Scientist: A histidine sits among the leucines and alanines of a largely helical site on our target, a HEPN domain-containing protein from Bacteroidota.

The target's sequence is: MKDNVIKIPANDIEINLYCFLGEALLKTQMAEQALSHSITLKMNPAETKERADEFLKQNQSYTFGHAIKIAIKEQLYSSSLQDSLNDFLKQRNWLVHKVICGNEENLNVENIKEELFHKIKSISDNAENIQRLIEYDLIEFCSSQGKNMSEICKLLKLQEQGLRIRKQ

The starting design, a 67-residue minibinder, is: MKTLTVTMVKPSGEIVGEVIVDFLEELLKHALRAANALLGNKILQYMYDKVVEDEEPEEIEIIIEES

Modelled complex:
């Protein structure tokens, strides 16, 4: 009797979709964390770490949309970065509210379309880009205040290269 | 089940950031991307701490381990 090497075709596509969704959500939340830290540092009313941490915690309690409204009101960012944040908010809202409910027929394994994967990946890439824009804006801000950011820049450049496991 | 650990370490050996991701082996590429995103957040936290404490950032080594 000939044994079949059975691929698990339904699970492969579904698992890949969940991994793409998970990555997009994770990177979106990391971008939101970058925004809350940026707001805290740029608006920091406190002279101590303890008071800064309290303000950060308050900013972290805001929705992404609310945090963006604060950034507009306080004029924290260039028009270019603000526009990028506004555009990303639309993508984040689609990811959270519409990716499943607007695409229910696409969740059938035979109907999962490549275009859905591309859209989710685009959001994931944009979330990563938003975080980088915020971090480099913060580096410029802190440098303008006399802080030495050279070691932070090194860490960010290493992180931008991505993680790899070397096999020897 | 495997574990991916990414550690930010001072020259003294003090750990200032750590990311741990458990994963199924066939999902290694996804785990690496997730760990990298979390590492970015740890770098952000390190930067924040140094700024609010008015301290110079130290040279940090990033160590990646799979177990």
């Amino acid at each position: 009797m000939k044994d079949n090497v059975i691929k698990i075709p339904a699970n492969d596509i579904e698992i890949n979709l969940y991994c793409f969704l998970g990555e997009a959500l994770l990177k979106t939340q990391m971008a939101e964390q970058a925004l809350s830290h940026s707001i805290t540092l740029k608006m920091n009313p406190a002279e101590t770490k303890e008071r800064a941490d309290e303000f950060l915690k308050q900013n972290q309690s805001y929705t992404f949309g609310h945090a963006i409204k604060i950034a507009i009101k306080e004029q924290l960012y260039s028009s270019s970065l603000q526009d990028s944040l506004n555009d990303f908010l639309k993508q984040r809202n689609w990811l959270v509210h519409k990716v499943i409910c607007g695409n229910e027929e696409n969740l059938n394994v035979e109907n999962i379309k490549e275009e859905l994967f591309h859209k989710i990946k685009s959001i994931s890439d944009n979330a990563e880009n938003i975080q980088r824009l915020i971090e480099y804006d913060l580096i410029e801000f802190c440098s303008s205040q006399g802080k030495n950011m050279s070691e932070i820049c090194k860490l960010l450049k290493l992180q931008e290269q991505g993680l790899r496991i070397r096999k020897q | 089940m495997k574990t991916l650990t990414v550690t930010m370490v001072k020259p003294s050996g003090e750990i200032v950031g750590e990311v741990i991701v458990d994963f199924l082996e066939e999902l290694l590429k996804h785990a690496l991307r997730a760990a990298n995103a979390l590492l970015g957040n740890k770098i952000l936290q390190y930067m924040y701490d140094k700024v609010v404490e008015d301290e110079e950032p130290e040279e940090i080594e990033i160590i990646i381990e799979e177990s």

Colleague: The binder lays its helix across that site, with strands and loops touching the edges. Every structure and binding effect here, however believable, is computed and not measured.

Scientist: What does A35I, in the binder's helix, do?

Colleague: Predicted affinity stays about level. Alanine only grazes the target's Leu163, and isoleucine does the same, so the extra carbons find no real packing partner. The starting sequence remains the working design.

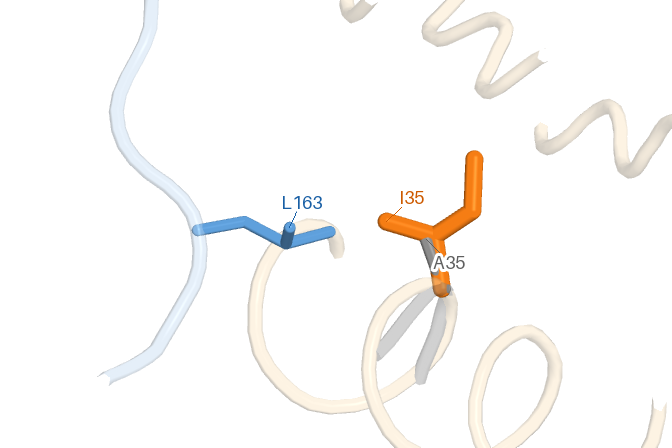
A35I beside target Leu163, with the old side chain gray, the new one orange and the target blue. Dashes in these pictures mark polar contacts in a single prediction; the description keeps to bonds found in a majority of the models.

Scientist: And A34V+I64V?

Colleague: That variant is predicted to bind better and becomes the working design. In the binder's helix, Val34 settles against target Leu26, which alanine hardly reaches. On the third strand, Val64 gives up packing with target Leu163 and merely brushes it, Arg164 and Ile165. Binder His30 also leaves target Phe20. The new hydrophobic contact is a plausible source of the gain, but neither swap is seen alone.

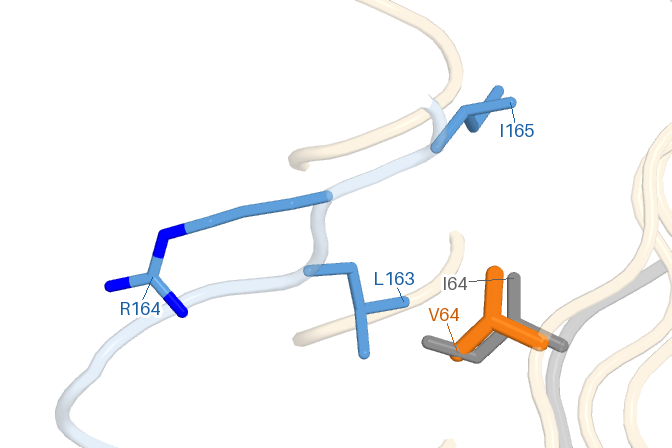
I64V near target Leu163, Arg164 and Ile165.

Scientist: What about A35L?

Colleague: It is expected to reduce affinity sharply. Leucine does reach target Leu163, but binder Ala37 loses target Leu26. Since isoleucine is tolerated here, though in the starting sequence, size alone is a poor explanation. Leucine's shape may nudge the helix out of place.

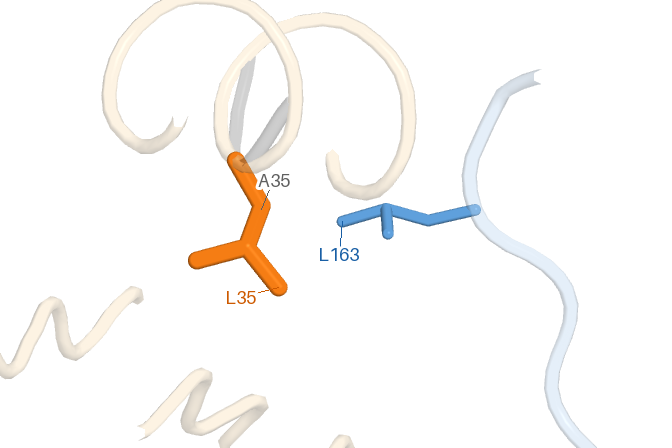
A35L next to target Leu163.

Scientist: How does E66G, on the third strand, fare?

Colleague: No real change in binding is predicted. Glycine loses the glutamate's contact with target Ile165, and binder Ala37 leaves target Leu26, while binder Glu59 picks up target Glu151. That edge contact looks dispensable, and losing the Ala37 contact evidently need not be costly. The working design keeps Glu66.

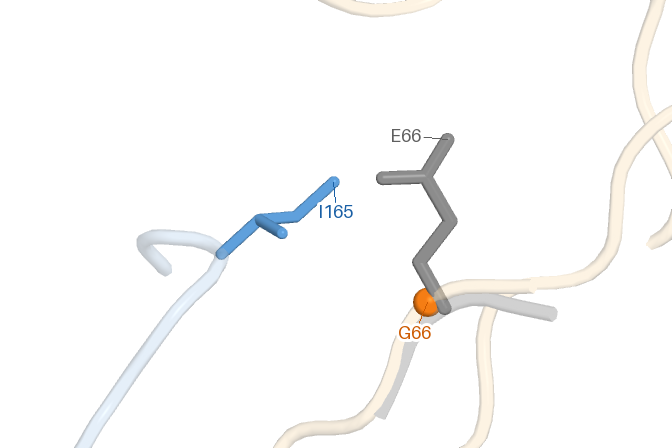
E66G beside target Ile165.

Scientist: What happens with Y48I+I62R?

Colleague: The variant is predicted to bind far worse, and it has no reliable modelled placement. In the working design, helix residue Tyr48 lies against target His37, Leu41, Ala52 and Leu56, and hydrogen-bonds to Asp53 and the backbone of Ala52 and Asp53. Binder Ile62, on the third strand, meets target Leu155 and Leu158. Removing the tyrosine and putting a charge beside leucines could both hurt.

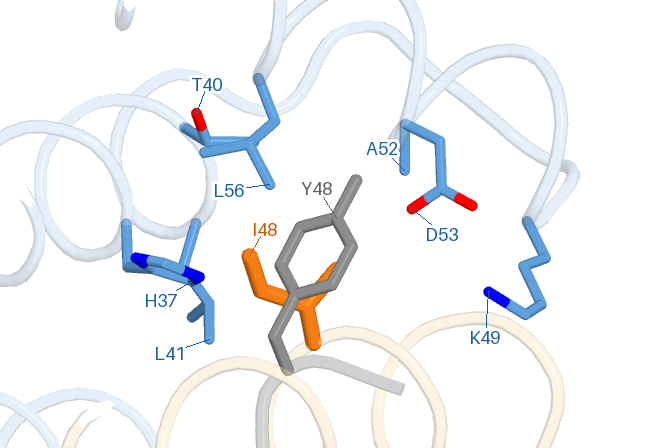
Y48I among target residues including His37, Leu41, Ala52, Asp53 and Leu56.

Scientist: And I43K+D54I?

Colleague: Expected affinity falls a long way. In the helix, Lys43 keeps the isoleucine's contacts with target Leu155, Leu156 and Gln159 and adds a salt bridge to Glu135. In the following loop, Ile54 trades a salt bridge with target Lys147 for packing against Lys49. Binder His30 gains contacts, but Leu32 loses target Leu163, and binder Asn36 loses part of its hold on target Gln159. Perhaps the new bridge cannot repay the cost of placing a charge among leucines, though the two swaps aren't separated here.

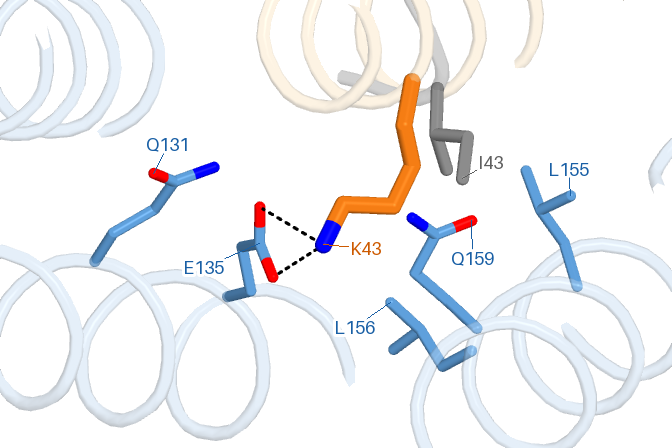
I43K with target Gln131, Glu135, Leu155, Leu156 and Gln159.

Scientist: What comes of E59M+E66D?

Colleague: Much worse binding is predicted, with no trustworthy arrangement of the complex. Beforehand, the binder's loop residue Glu59 only skims target Glu151, and its Glu66 rests on target Ile165. Those modest contacts don't explain so large a loss, especially as glycine is tolerated at position 66.

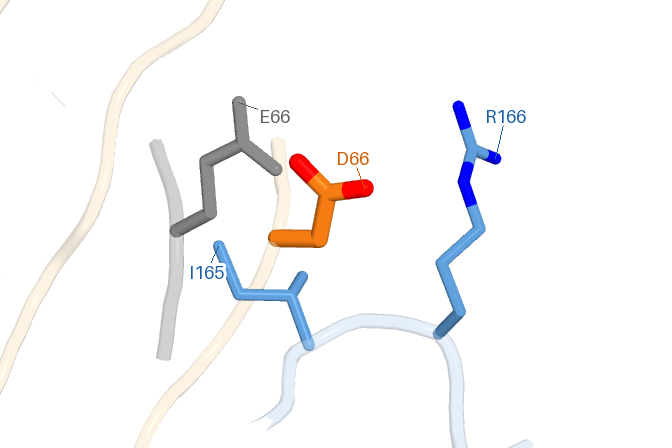
E66D laid onto the earlier design's pose, near target Ile165 and Arg166.

Scientist: How about L38A+I62L?

Colleague: This pair is expected to reduce affinity. Binder Leu62 keeps the isoleucine's partners, target Leu155 and Leu158. In the helix, Ala38 touches target Met30 instead of Leu26, and its neighbours Ala37 and Leu39 lose their packing, although binder His30 and Val34 gain contacts with target Glu23. The shorter side chain may let the helix settle differently, but either swap could contribute.

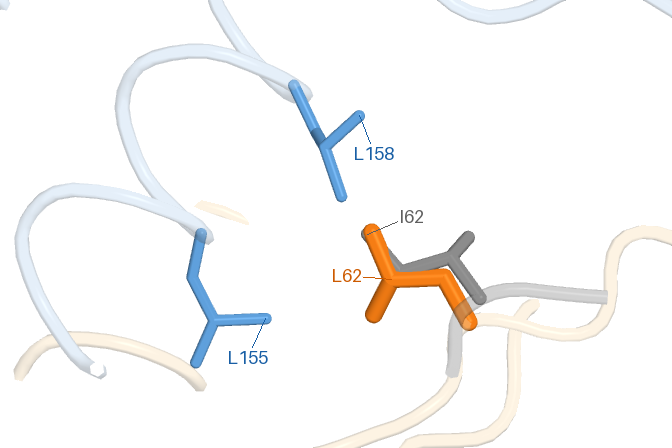
I62L beside target Leu155 and Leu158.

Scientist: And V6L+Y48D?

Colleague: It is predicted to bind far worse, and its position on the target is uncertain. Binder Val6, on the first strand, makes only glancing contact with target Leu163 to begin with. Aspartate at 48 removes the aromatic ring and would bring a negative charge near target Asp53. That seems the likelier problem, though it isn't isolated.

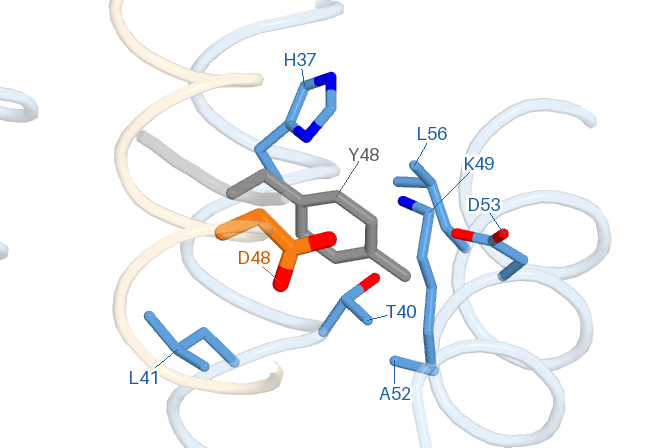
Y48D with target residues including His37, Leu41, Lys49, Asp53 and Leu56.

Scientist: What does L38F+L39W do in the middle of the helix?

Colleague: Predicted binding gets worse. Phe38 keeps target Leu26 and adds Met30, while Trp39 keeps target Gln159 and adds Leu158 and Leu163. The contacts alone don't account for the drop. Large, rigid rings may touch more of the surface while fitting it less comfortably.

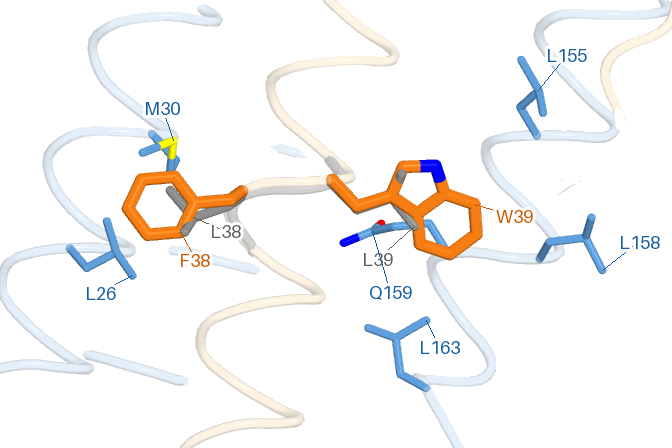
L38F+L39W amid target residues including Leu26, Met30, Leu158, Gln159 and Leu163.

Scientist: What about Y48I by itself?

Colleague: The swap is expected to reduce affinity. Isoleucine retains only target His37, losing Leu41, Ala52, Leu56 and the tyrosine's hydrogen bonds. Contacts shift elsewhere too, with gains at binder Val6, Leu38 and Leu44 and losses at Ala37 and Leu39. Being hydrophobic is apparently not enough for a position that suits a long ring with a polar tip. The loss is smaller than with Y48I+I62R, suggesting that arginine adds its own penalty there.

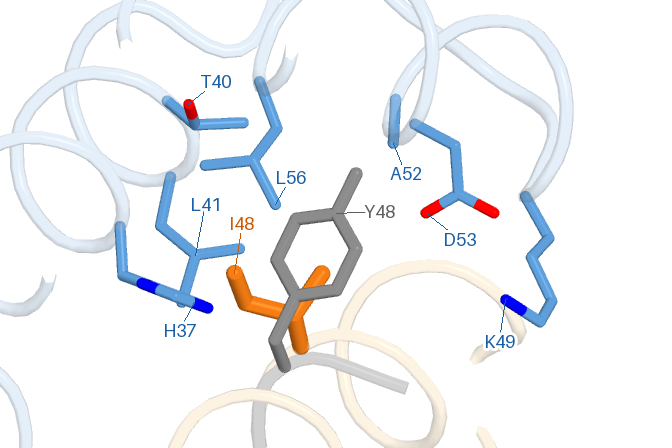
Y48I alone, with target residues including His37, Leu41, Ala52, Asp53 and Leu56.

Scientist: And L44V+M47N, also in the helix?

Colleague: A large loss of affinity is predicted, and no dependable pose emerges. In the working design, Leu44 sits against target Gln33, Ala34 and His37, while binder Met47 reaches target Leu138, Met149 and Ile152. Valine is shorter than leucine, and asparagine offers a polar amide to a greasy patch. Either could undermine the central packing.

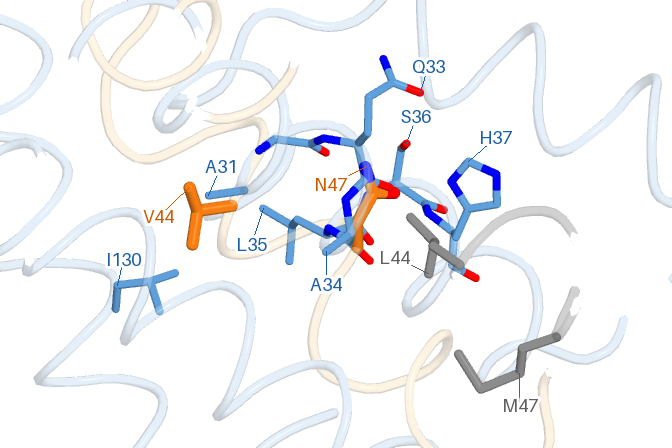
L44V+M47N laid onto the earlier design's pose, near target residues including Gln33, Ala34 and His37.

Scientist: How does L32R+N36F turn out?

Colleague: That variant is predicted to bind much worse. Early in the helix, Arg32 loses the leucine's packing with target Leu163 and just grazes Gly162. Phe36 still lies against target Gln159 and Leu163, adds Gly162 and keeps the hydrogen bond made by its own backbone. However, its ring cannot replace the asparagine side chain's bond to the backbone of Gln159. Binder Ala37 also leaves target Leu26. Losing both a hydrophobic contact and a directional polar one may explain the result.

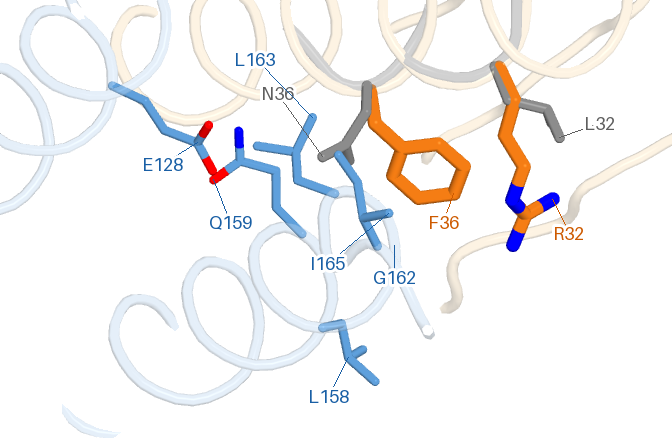
L32R+N36F near target residues including Gln159, Gly162, Leu163 and Ile165.

Scientist: What does K29E do?

Colleague: It is expected to enhance affinity, and it joins A34V+I64V in the working design. Neither lysine nor glutamate at this spot near the start of the helix makes a lasting contact with the target, so contacts don't explain the gain. A negative charge often stabilizes a helix's amino end, which is one possible reason.

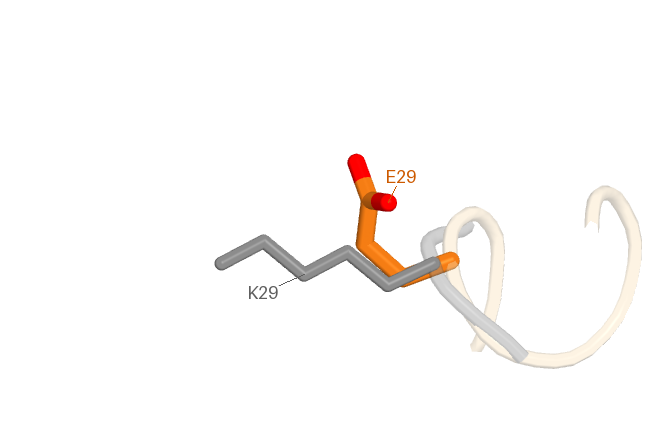
K29E, with no target residue close enough to be drawn.

Scientist: And E58Q, in the loop after the helix?

Colleague: Binding is predicted to be much the same. Both side chains only brush target Glu151, so removing the charge seems to matter little. Elsewhere, binder Arg33 comes near the similarly charged target Lys27. Glu58 stays.

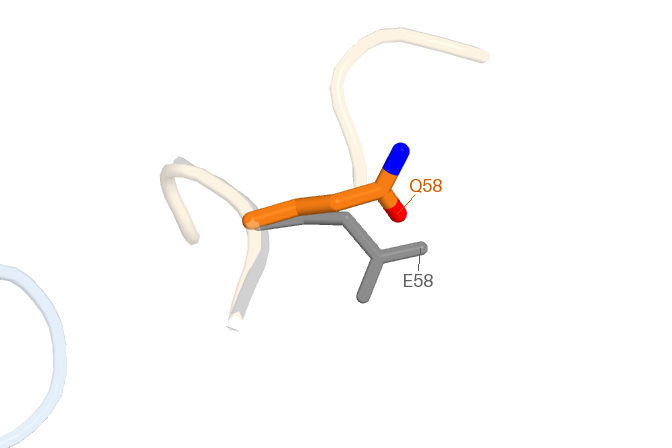
E58Q, without any target residue near enough to show.

Scientist: What about L4F, on the first strand?

Colleague: It is predicted to bind worse. Phenylalanine meets target Ile165 just as leucine does, gaining no partner. Binder Val51 adds a contact with target Lys147, and binder Arg33 again approaches target Lys27, though that also happens with E58Q at no evident cost. The contacts leave the cause unclear, but the ring may fit the binder's own fold less well.

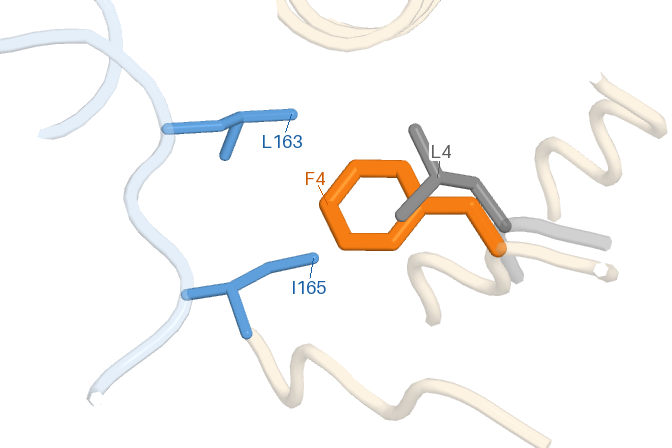
L4F beside target Leu163 and Ile165.

Scientist: How does D54L compare?

Colleague: Expected affinity is essentially unchanged. Leucine gives up the salt bridge to target Lys147 and scarcely touches that residue, while binder Arg33 again sits near target Lys27. The bridge appears optional, perhaps because water competes for such charges. This also points toward Lys43 as the main trouble in I43K+D54I, although leucine is not isoleucine. The working design keeps Asp54.

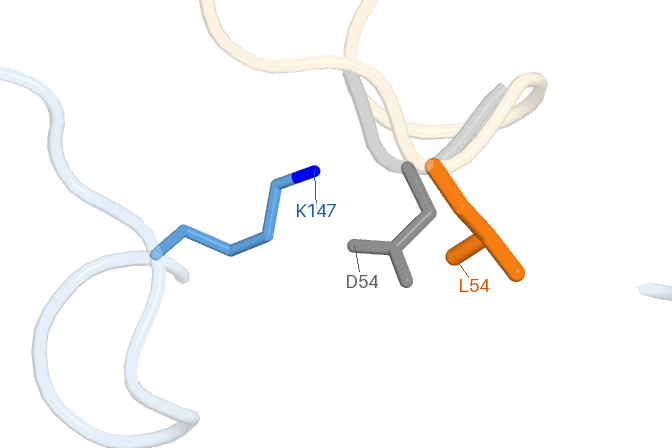
D54L next to target Lys147.

Scientist: And A37E, in the helix?

Colleague: It is predicted to bind about equally well. Glutamate lies against target Leu26 and Lys27 as alanine does, without forming a salt bridge to the lysine. Binder His30 gains packing and a hydrogen bond with target Glu23, while binder Leu38 loses target Leu26. These shifts may cancel, and the swap isn't carried forward.

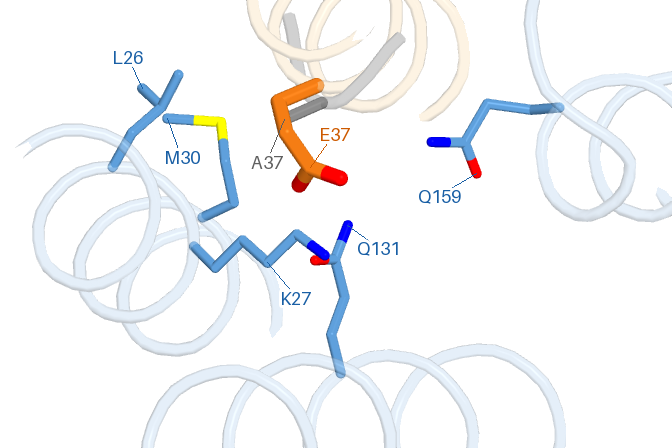
A37E with target Leu26, Lys27, Met30, Gln131 and Gln159.

Scientist: Which design is best overall?

Colleague: The one carrying K29E+A34V+I64V. It is predicted to bind far better than the start, and its interface is modelled with confidence.

Its sequence is: MKTLTVTMVKPSGEIVGEVIVDFLEELLEHALRVANALLGNKILQYMYDKVVEDEEPEEIEIIVEES

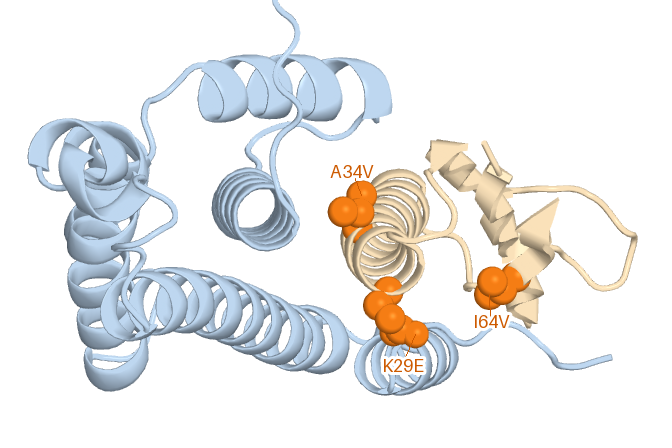
The whole final complex, with the target pale blue, the binder pale orange and the side chains of K29E+A34V+I64V as orange spheres.

Scientist: So what does this target want from a binder?

Colleague: The predictions favor a helix with a closely fitted hydrophobic face and a few well-placed polar groups. The clearest case is binder Tyr48, with its ring against target His37 and Leu41 and its hydroxyl available for hydrogen bonds around Ala52 and Asp53. Evidence from paired swaps supports keeping the binder's nonpolar Leu32, Ile43, Leu44 and Met47, leucines at 38 and 39, an aliphatic residue at 62, and Asn36 for its bond to the backbone of target Gln159. Valines at binder positions 34 and 64 are favored together, as is glutamate at 29, away from direct contact.

Binder positions 37, 54 and 58 each tolerate a change of charge, and 66 accepts glycine, although E59M+E66D warns against treating the edges as free. The predictions argue against replacing Tyr48 with a smaller residue, putting charged or polar groups against the target's hydrophobic patches, placing leucine at 35, and adding aromatic bulk at 4 or at 38 and 39 together.